Engineer: What surface does this minibinder cover on its target, a SnoaL-like domain from Corynebacterium?
Target: MNLSPDITPEGAGSIVNNSIRFDRSLAGSVEEIFEAVYAIMVSPDGTVDFHYGDDGNATGEVLTKDVPHTLVHTWSGPGLPVSTVTWKCGEGSIRLLHEGVVGDEAVEYAVCWHLTLDRLSGDTSDVDKLYQYYGHVA
Starting binder: MSPEEILAALRRIAKEFAKNPEKFDEYYEKLRELKRELRSNYGGGELGSRVFRRIFIFLPMINFYRRFLEFRRR

Computed backbone of the complex, before any changes:
Amino acid sequence: MNLSPDITPEGAGSIVNNSIRFDRSLAGSVEEIFEAVYAIMVSPDGTVDFHYGDDGNATGEVLTKDVPHTLVHTWSGPGLPVSTVTWKCGEGSIRLLHEGVVGDEAVEYAVCWHLTLDRLSGDTSDVDKLYQYYGHVA
Amino acid sequence: MSPEEILAALRRIAKEFAKNPEKFDEYYEKLRELKRELRSNYGGGELGSRVFRRIFIFLPMINFYRRFLEFRRR
């Protein structure tokens, strides 16, 4: 099935100049939204440390913690350049900016963030359509 | 498995995970199997390295969902 490039998935982000941006509406006060983002992204020791079993997945450090509005942290994984993630929380809203994303990895990151934000907002998406959309606009 | 077949398997796992995210342990194990297959067959090659990086981009998404569920229980 061919999908028109003009058909934008609900909640889609953009890929521009090695950066990925999302703007989403979701339930919650700015404080509730920030608390969720921080609890999920930052480990108890104050670092970003996403691993499972013996395998490292992603690590990073918190650069800015401006409660309840802004969380900035780095993002690094095996073979991946270090990049920076900015979360900006508002009343009923969340913005994500991922900078320093290079090359063909941008599509994979965009799909993964899209699905991640769907979880926060309670939405669902057709994964095949996401890969088609982001592959076309990247 | 070819690099193209591994990428297709990754995307199938992503699709199934989106439908049944509570089964994240099962999908993580499937990703680990793909990672081992890629490393065994393509370690050090440029094409293998590009495919390998995509698996590492996807793996944290499973961990995000696990942490999301733990947060919601509180």

Analyst: It covers helices, strands and loops bearing both hydrophobic and charged side chains, mainly using its third helix. All structures and outcomes here are computed, with each effect judged from a modelled interface rather than measured. Substituted residues are always the binder's, and their contact partners are the target's.

Engineer: Does Lys15Met/Pro21Ile/Pro60His damage the interface? Lys15 pairs with target Asp128, Pro21 touches Arg119, and Pro60 sits against Phe50, Asn57, Ala58 and Trp75.

Analyst: Yes, predicted binding suffers. Met15 cannot form the salt bridge, and His60 loses Asn57 and Ala58, suggesting that compact proline fits better. The starting binder remains the best design so far, the baseline for each variant until one beats it.

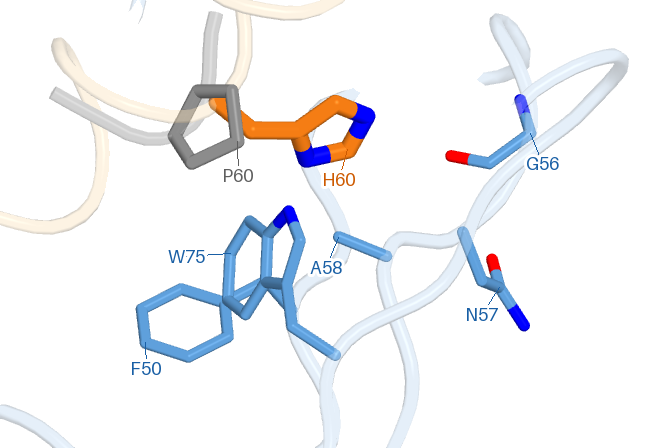
Pro60His near target Phe50 and Trp75, with the old side chain gray, the new orange and the target blue. These views use one predicted model apiece and draw its polar contacts as dashes; the text follows the consensus of the predictions, so the two can differ.

Engineer: True or false: Phe17Ala/Lys35His/Phe64Asn changes binding very little. Phe17's backbone bonds to target Arg119, Lys35 pairs with Asp55, and Phe64 contacts Ile40, Met41, Thr116 and Leu120.

Analyst: False; modelled binding deteriorates. Ala17 loses contact, and His35 trades the salt bridge for a hydrogen bond. Small, polar Asn64 only grazes its neighbors, probably leaving a hydrophobic pocket underfilled.

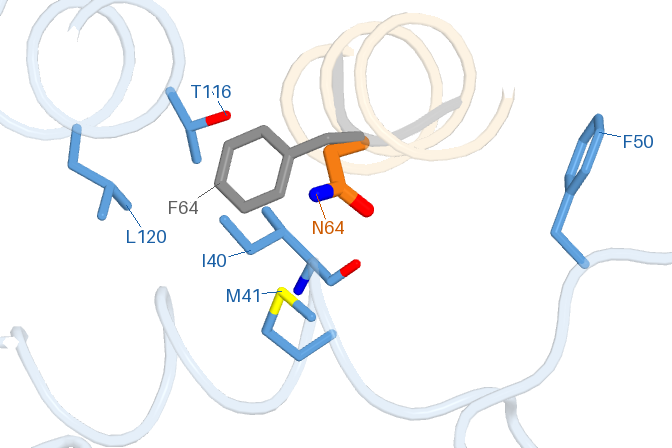
Phe64Asn near target Ile40, Met41 and Thr116.

Engineer: Does Ala14Thr/Pro21Arg/Tyr28Trp weaken or strengthen the grip? Ala14 grazes target Val127, Pro21 touches Arg119, and Tyr28 hydrogen-bonds to Tyr52's backbone.

Analyst: It greatly weakens the predicted grip. Trp28 loses that bond, and Arg21 brings a positive charge beside Arg119, where repulsion may contribute.

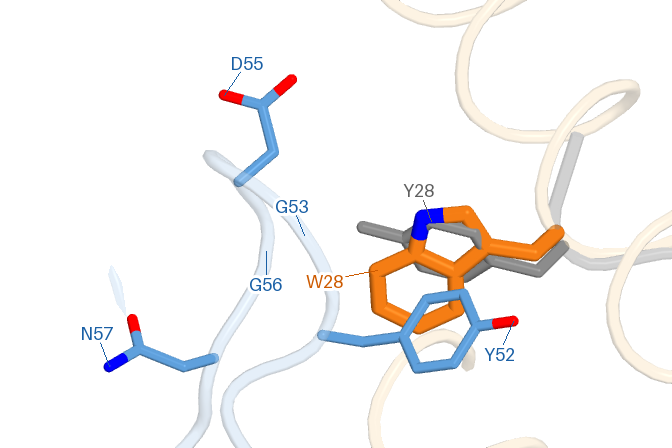
Tyr28Trp near target Tyr52.

Engineer: What should I expect from Lys15Leu/Phe68His/Phe71Glu? Lys15 pairs with target Asp128, Phe68 contacts Ile40, Arg119 and Leu120, and Phe71 covers Glu35, Ala36 and Ala39.

Analyst: Much poorer predicted binding. The variant has no reliable placement, so its contacts are unknown. Polar groups on a largely hydrophobic patch, including an acid near target Glu35, are plausible causes.

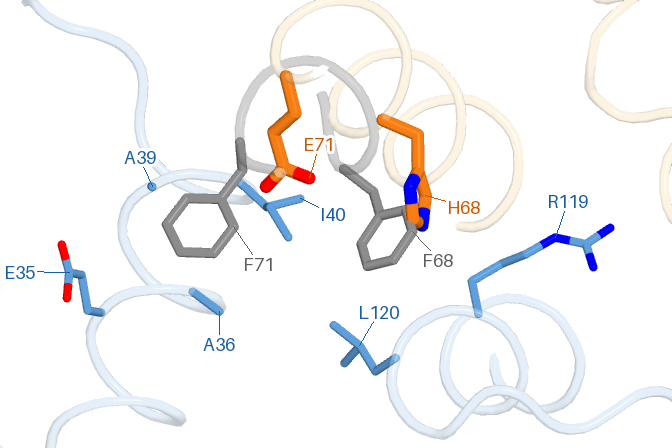
Phe68His/Phe71Glu laid onto the earlier pose, near target Glu35, Ile40 and Leu120.

Engineer: Is Lys15Arg/Phe56Trp/Tyr65Lys damaging? Lys15 pairs with target Asp128, Phe56 touches Pro78, and Tyr65 lies against Arg119.

Analyst: Yes, predicted binding suffers badly. Arg15 keeps the salt bridge, while Trp56 spreads onto Asp55 and Gly56. Lys65 may be repelled by Arg119, though the added bulk at 56 could also matter.

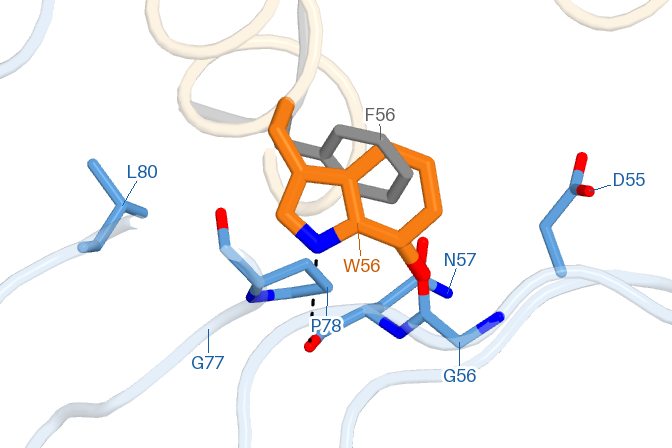
Phe56Trp near target Asp55, Gly56 and Pro78.

Engineer: Is it true that Pro3Leu/Tyr28Ser/Arg67Lys makes little difference? Pro3 has no steady partner, Tyr28 bonds to target Tyr52, and Arg67 bonds to Ser43 and the backbones of Ile40 and Asp49.

Analyst: No, computed binding deteriorates. Ser28 loses its hydrogen bond, and Lys67 keeps only the one to Asp49. Lysine preserves the charge but probably cannot reach as many acceptors as arginine's branched tip.

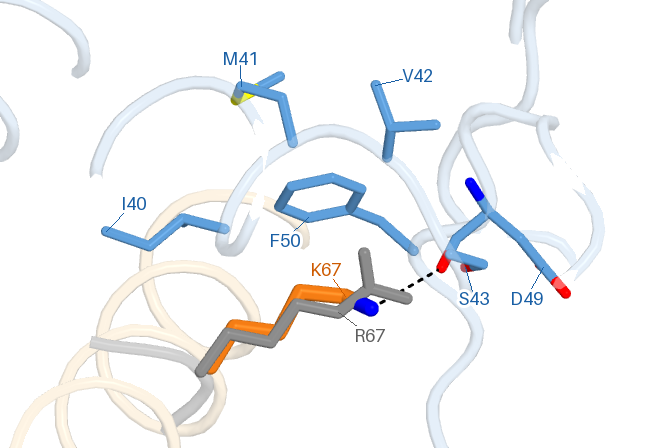
Arg67Lys near target Ile40, Ser43 and Asp49.

Engineer: Is the grip weaker or stronger with Leu59Ile/Phe71Leu/Arg72Trp? Leu59 and Arg72 brush target Asn57 and Leu120 respectively, while Phe71 covers Glu35, Ala36 and Ala39.

Analyst: Far weaker, by prediction. Ile59 reaches Tyr52, Trp72 finds no steady partner, and Leu71 shifts onto Ala39 and Ile40. A flat ring may cover that helix face better.

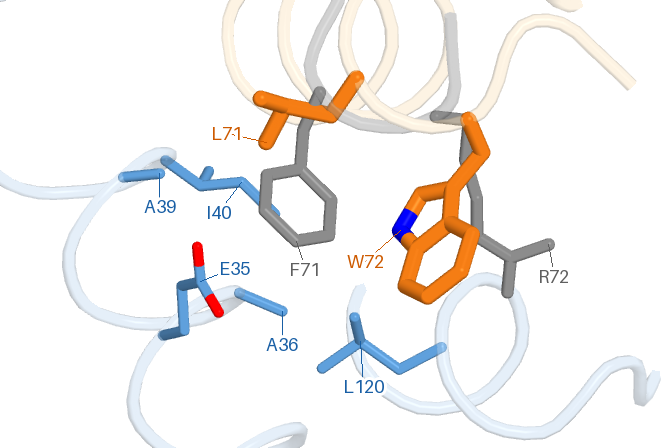
Phe71Leu/Arg72Trp near target Ala39, Ile40 and Leu120.

Engineer: What is the expected outcome of Lys35Trp/Phe56Ile/Asn63Arg? Lys35 pairs with target Asp55, Phe56 touches Pro78, and Asn63 contacts Phe50 and bonds to His51's backbone.

Analyst: Diminished binding is expected. Arg63 keeps both contacts, Ile56 moves to Leu80, and Trp35 merely rests on Asp55. Binder Arg39 takes over that salt bridge, so the contacts leave the decline largely unexplained.

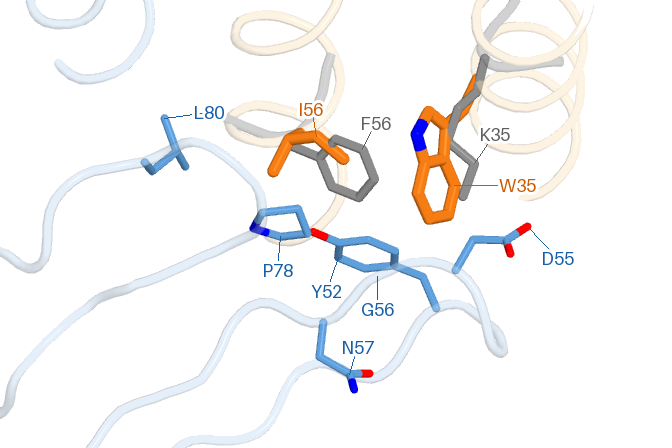
Phe56Ile/Lys35Trp near target Asp55, Pro78 and Leu80.

Engineer: Does Asp25Met/Met61Tyr/Tyr65Asp harm the interface? Asp25 bonds to target Tyr52, Met61 contacts Cys112 and Leu115, and Tyr65 lies against Arg119.

Analyst: Yes, modelled binding suffers severely, although Asp65 gains a salt bridge to Arg119. Met25 loses contact, and Tyr61 keeps the same neighbors but may crowd them. Burying charge at 65 could also cost more than the pairing returns.

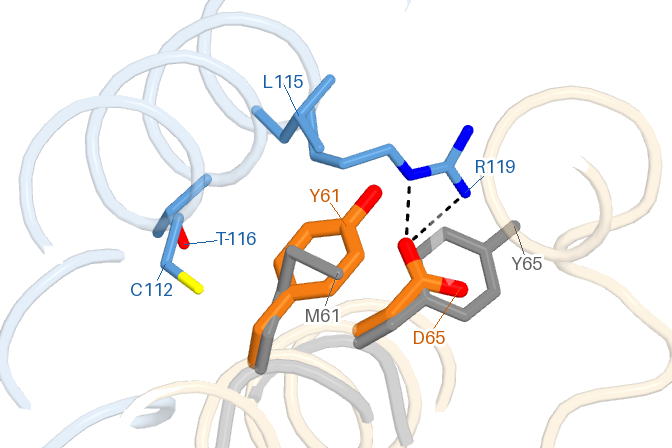
Met61Tyr/Tyr65Asp near target Cys112, Leu115 and Arg119.

Engineer: True or false: Leu7Tyr/Phe56His/Asn63Gln changes little. Leu7 has no steady partner, Phe56 touches target Pro78, and Asn63 contacts Phe50 and His51.

Analyst: False; predicted binding improves, making this the best design so far. Tyr7 hydrogen-bonds to Glu108, while His56 and Gln63 retain the old contacts. Binder Phe64 leaves Leu120 and reaches Phe50 and Trp75. The longer amide may seat the helix better, but no substitution can be credited alone.

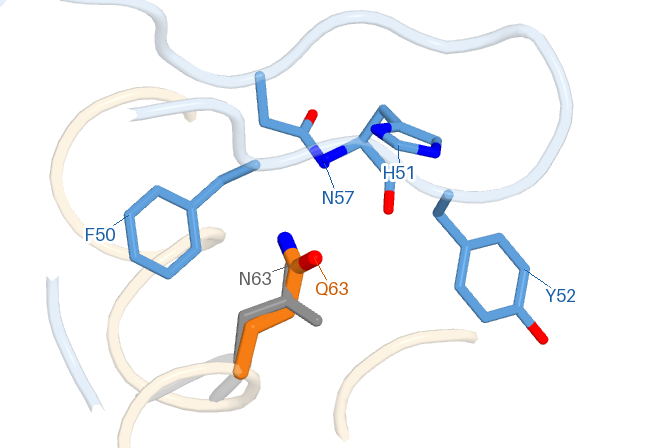
Asn63Gln near target Phe50 and His51.

Engineer: From that design, does Ala18Tyr/Pro21Gln/Met61Ser loosen or tighten the grip? Ala18's backbone bonds to target Arg119, Pro21 touches it too, and Met61 contacts Cys112 and Leu115.

Analyst: It loosens the predicted grip. Tyr18 trades its bond for contact with Leu115 and Val127, and Gln21 bonds to Arg119. Ser61 loses Leu115, probably being too short to fill methionine's place.

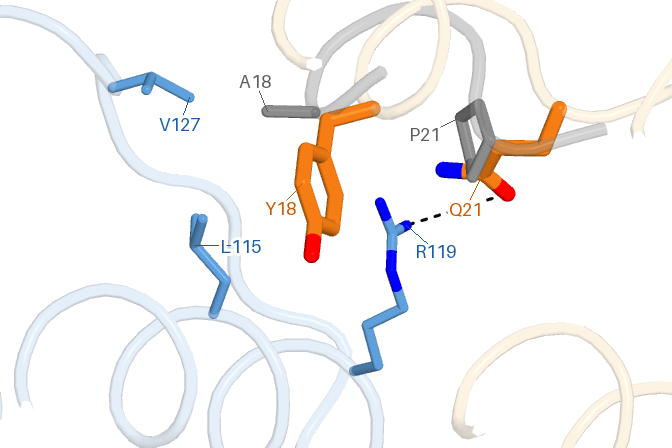
Ala18Tyr/Pro21Gln near target Leu115, Arg119 and Val127.

Engineer: What is expected of Lys19Tyr/Glu29Ser/His56Asp? Lys19 has no steady partner, Glu29 grazes target Tyr52, and His56 touches Pro78.

Analyst: Essentially unchanged predicted binding, so it is not carried forward. Tyr19 reaches Thr124, Ser29 loses contact, and Asp56 sits near the like-charged Asp55. New backbone bonds from binder Tyr28 may offset that repulsion.

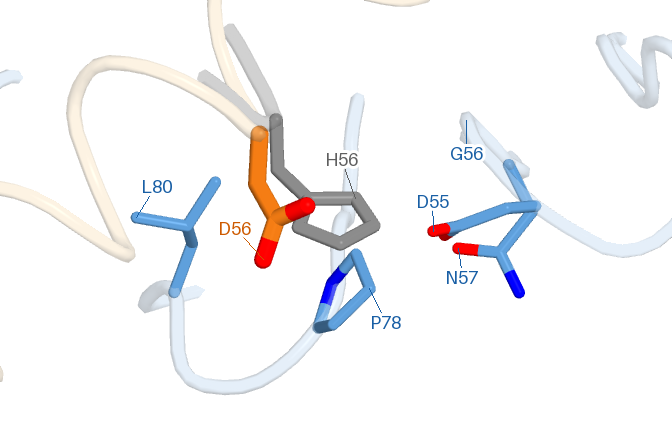
His56Asp near target Asp55 and Pro78.

Engineer: Does Arg32Trp/Phe58Lys/Gln63Tyr damage the interface? Arg32 pairs with target Asp55, Phe58 covers Cys112, and Gln63 bonds to His51's backbone.

Analyst: Yes, predicted binding falls sharply. Trp32 bonds to Tyr52's backbone instead, Lys58 leaves Cys112 for Glu108 and Tyr131, and Tyr63 loses the His51 bond. The new polar contacts apparently cannot replace what is lost along the third helix.

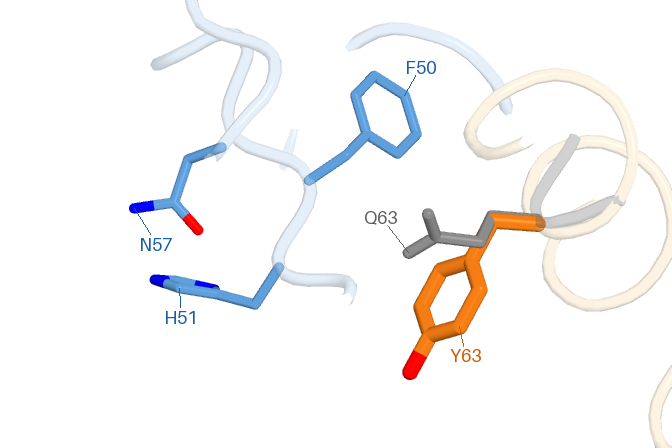
Gln63Tyr near target Phe50 and His51.

Engineer: Is it true that Phe52Leu/His56Tyr/Arg67Trp barely matters? Binder Phe52 and His56 touch target Pro78, and Arg67 bonds to Ile40, Ser43 and Asp49.

Analyst: No, computed binding deteriorates. Tyr56 keeps Pro78, but Leu52 loses it. Trp67 touches only Phe50, and the loss of arginine's hydrogen bonds is a likely cause.

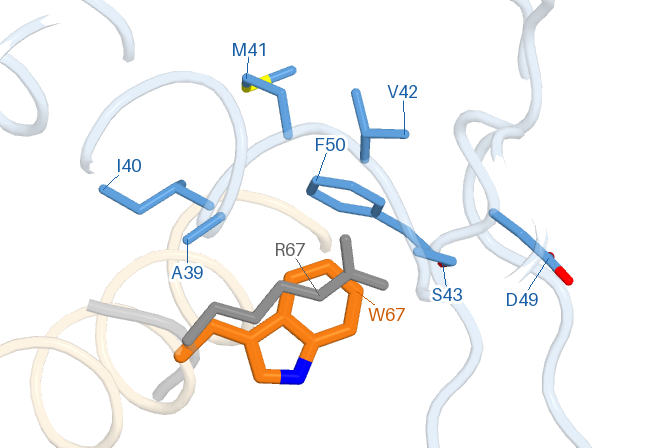
Arg67Trp near target Ile40, Ser43, Asp49 and Phe50.

Engineer: Does Tyr7Phe/Ala14Val/Leu59Phe weaken or strengthen the grip? Tyr7 bonds to target Glu108, Ala14 grazes Val127 and Tyr131, and Leu59 touches Asn57.

Analyst: Neither; the predicted grip is about the same, and the best design so far stands. Val14 still makes only glancing contact, and Phe59 keeps Asn57. Phe7 loses the Glu108 bond, which suggests it is dispensable.

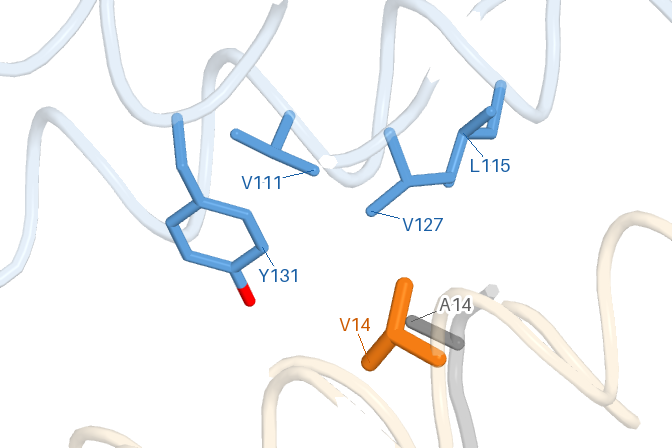
Ala14Val near target Val111, Leu115, Val127 and Tyr131.

Engineer: What is the outlook for Tyr28Leu/Met61Ile/Gln63Ser? Tyr28 now bonds to target Asn57, Met61 contacts Cys112 and Leu115, and Gln63 bonds to His51.

Analyst: Diminished binding is predicted. Ile61 keeps its neighbors, but Leu28 has no hydroxyl to offer Asn57, and Ser63 seems too short to reach His51's backbone.

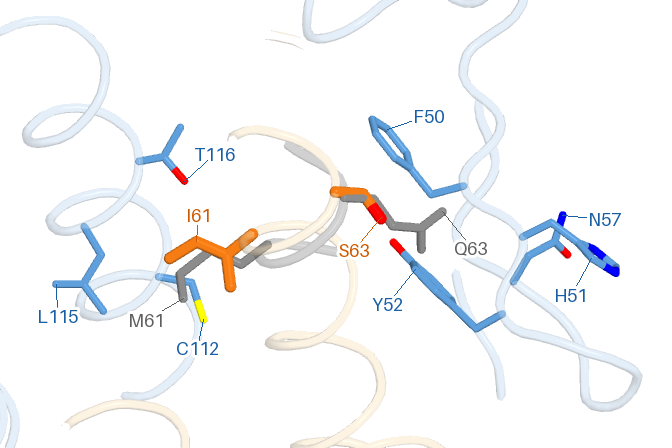
Met61Ile/Gln63Ser near target Phe50, His51, Cys112 and Leu115.

Engineer: Is Arg32Gln/Tyr65Ile/Phe68Ile damaging? Arg32 pairs with target Asp55, Tyr65 lies against Arg119, and Phe68 contacts Ile40, Arg119 and Leu120.

Analyst: No, it benefits predicted binding and becomes the best design so far. Gln32 bonds to Tyr52's backbone, while binder Arg39 picks up Asp55. Both isoleucines keep the rings' partners, perhaps fitting more snugly, though the three effects cannot be separated.

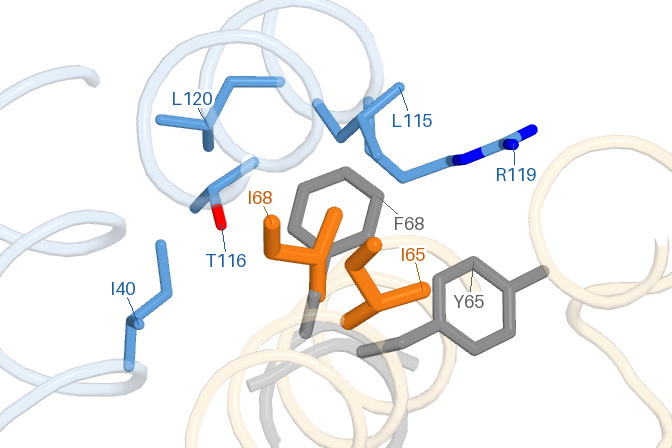
Phe68Ile/Tyr65Ile near target Ile40, Arg119 and Leu120.

Engineer: True or false: Leu10Asn/Pro21Glu/Ile68Thr changes little. Leu10 grazes target Glu108, Pro21 touches Arg119, and Ile68 contacts Ile40, Arg119 and Leu120.

Analyst: False; predicted binding deteriorates greatly, even though Glu21 forms a salt bridge with Arg119. Thr68 keeps its neighbors but puts a hydroxyl among nonpolar groups. Asn10 loses contact and may unsettle its helix, and the binder's second helix loses backbone bonds to Tyr52 and Gly53.

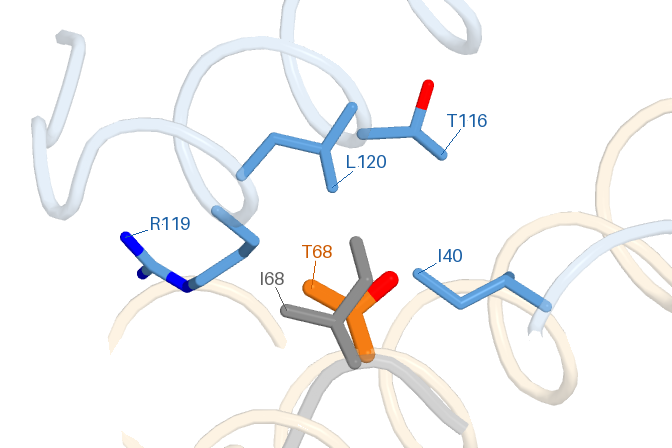
Ile68Thr near target Ile40, Arg119 and Leu120.

Engineer: Which design is best overall?

Analyst: The one carrying Leu7Tyr/Arg32Gln/Phe56His/Asn63Gln/Tyr65Ile/Phe68Ile. It is predicted to bind far better than the starting binder, with a confidently modelled interface.
Final binder: MSPEEIYAALRRIAKEFAKNPEKFDEYYEKLQELKRELRSNYGGGELGSRVFRRIHIFLPMIQFIRRILEFRRR

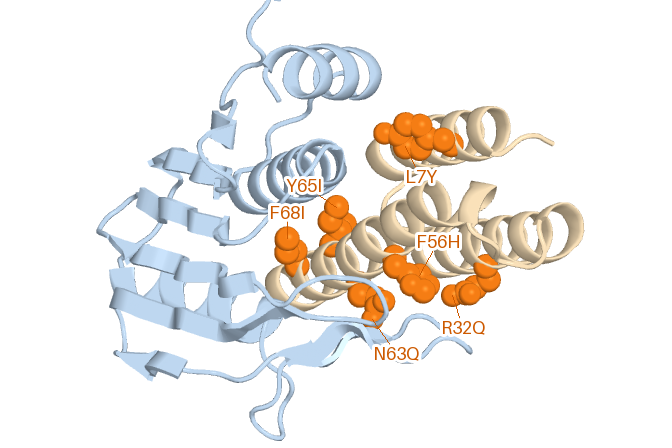
The final complex, with the target pale blue, the binder pale orange and the changed side chains as orange spheres.

Engineer: So what does this target want from a binder?

Analyst: Since substitutions come in groups, preferences at single positions are inferences. The predictions favor a nonpolar face on the third helix: Pro60 and Phe64 against target Phe50 and Trp75, Phe58 and Met61 against Cys112, isoleucines at 65 and 68 beside Arg119, and Phe71 over Ala36 and Ala39. Unchanged Ile57 also lies against target Leu80 and Tyr109.

Around that face, they favor hydrogen bonds from binder Gln63, Arg67, Tyr28 and Gln32 to the target's backbone. Basic side chains meet the target's acids, with Lys15 at Asp128, Lys35 and Arg39 at Asp55, and Arg50, Arg53 and Arg54 at Asp104 and Glu105.

They disfavor small polar residues at binder positions 61, 64 and 68, and replacing Pro21 or Arg67. Charge at 21 or 65 is also best avoided, since even variants that form a salt bridge with target Arg119 are predicted to bind much worse.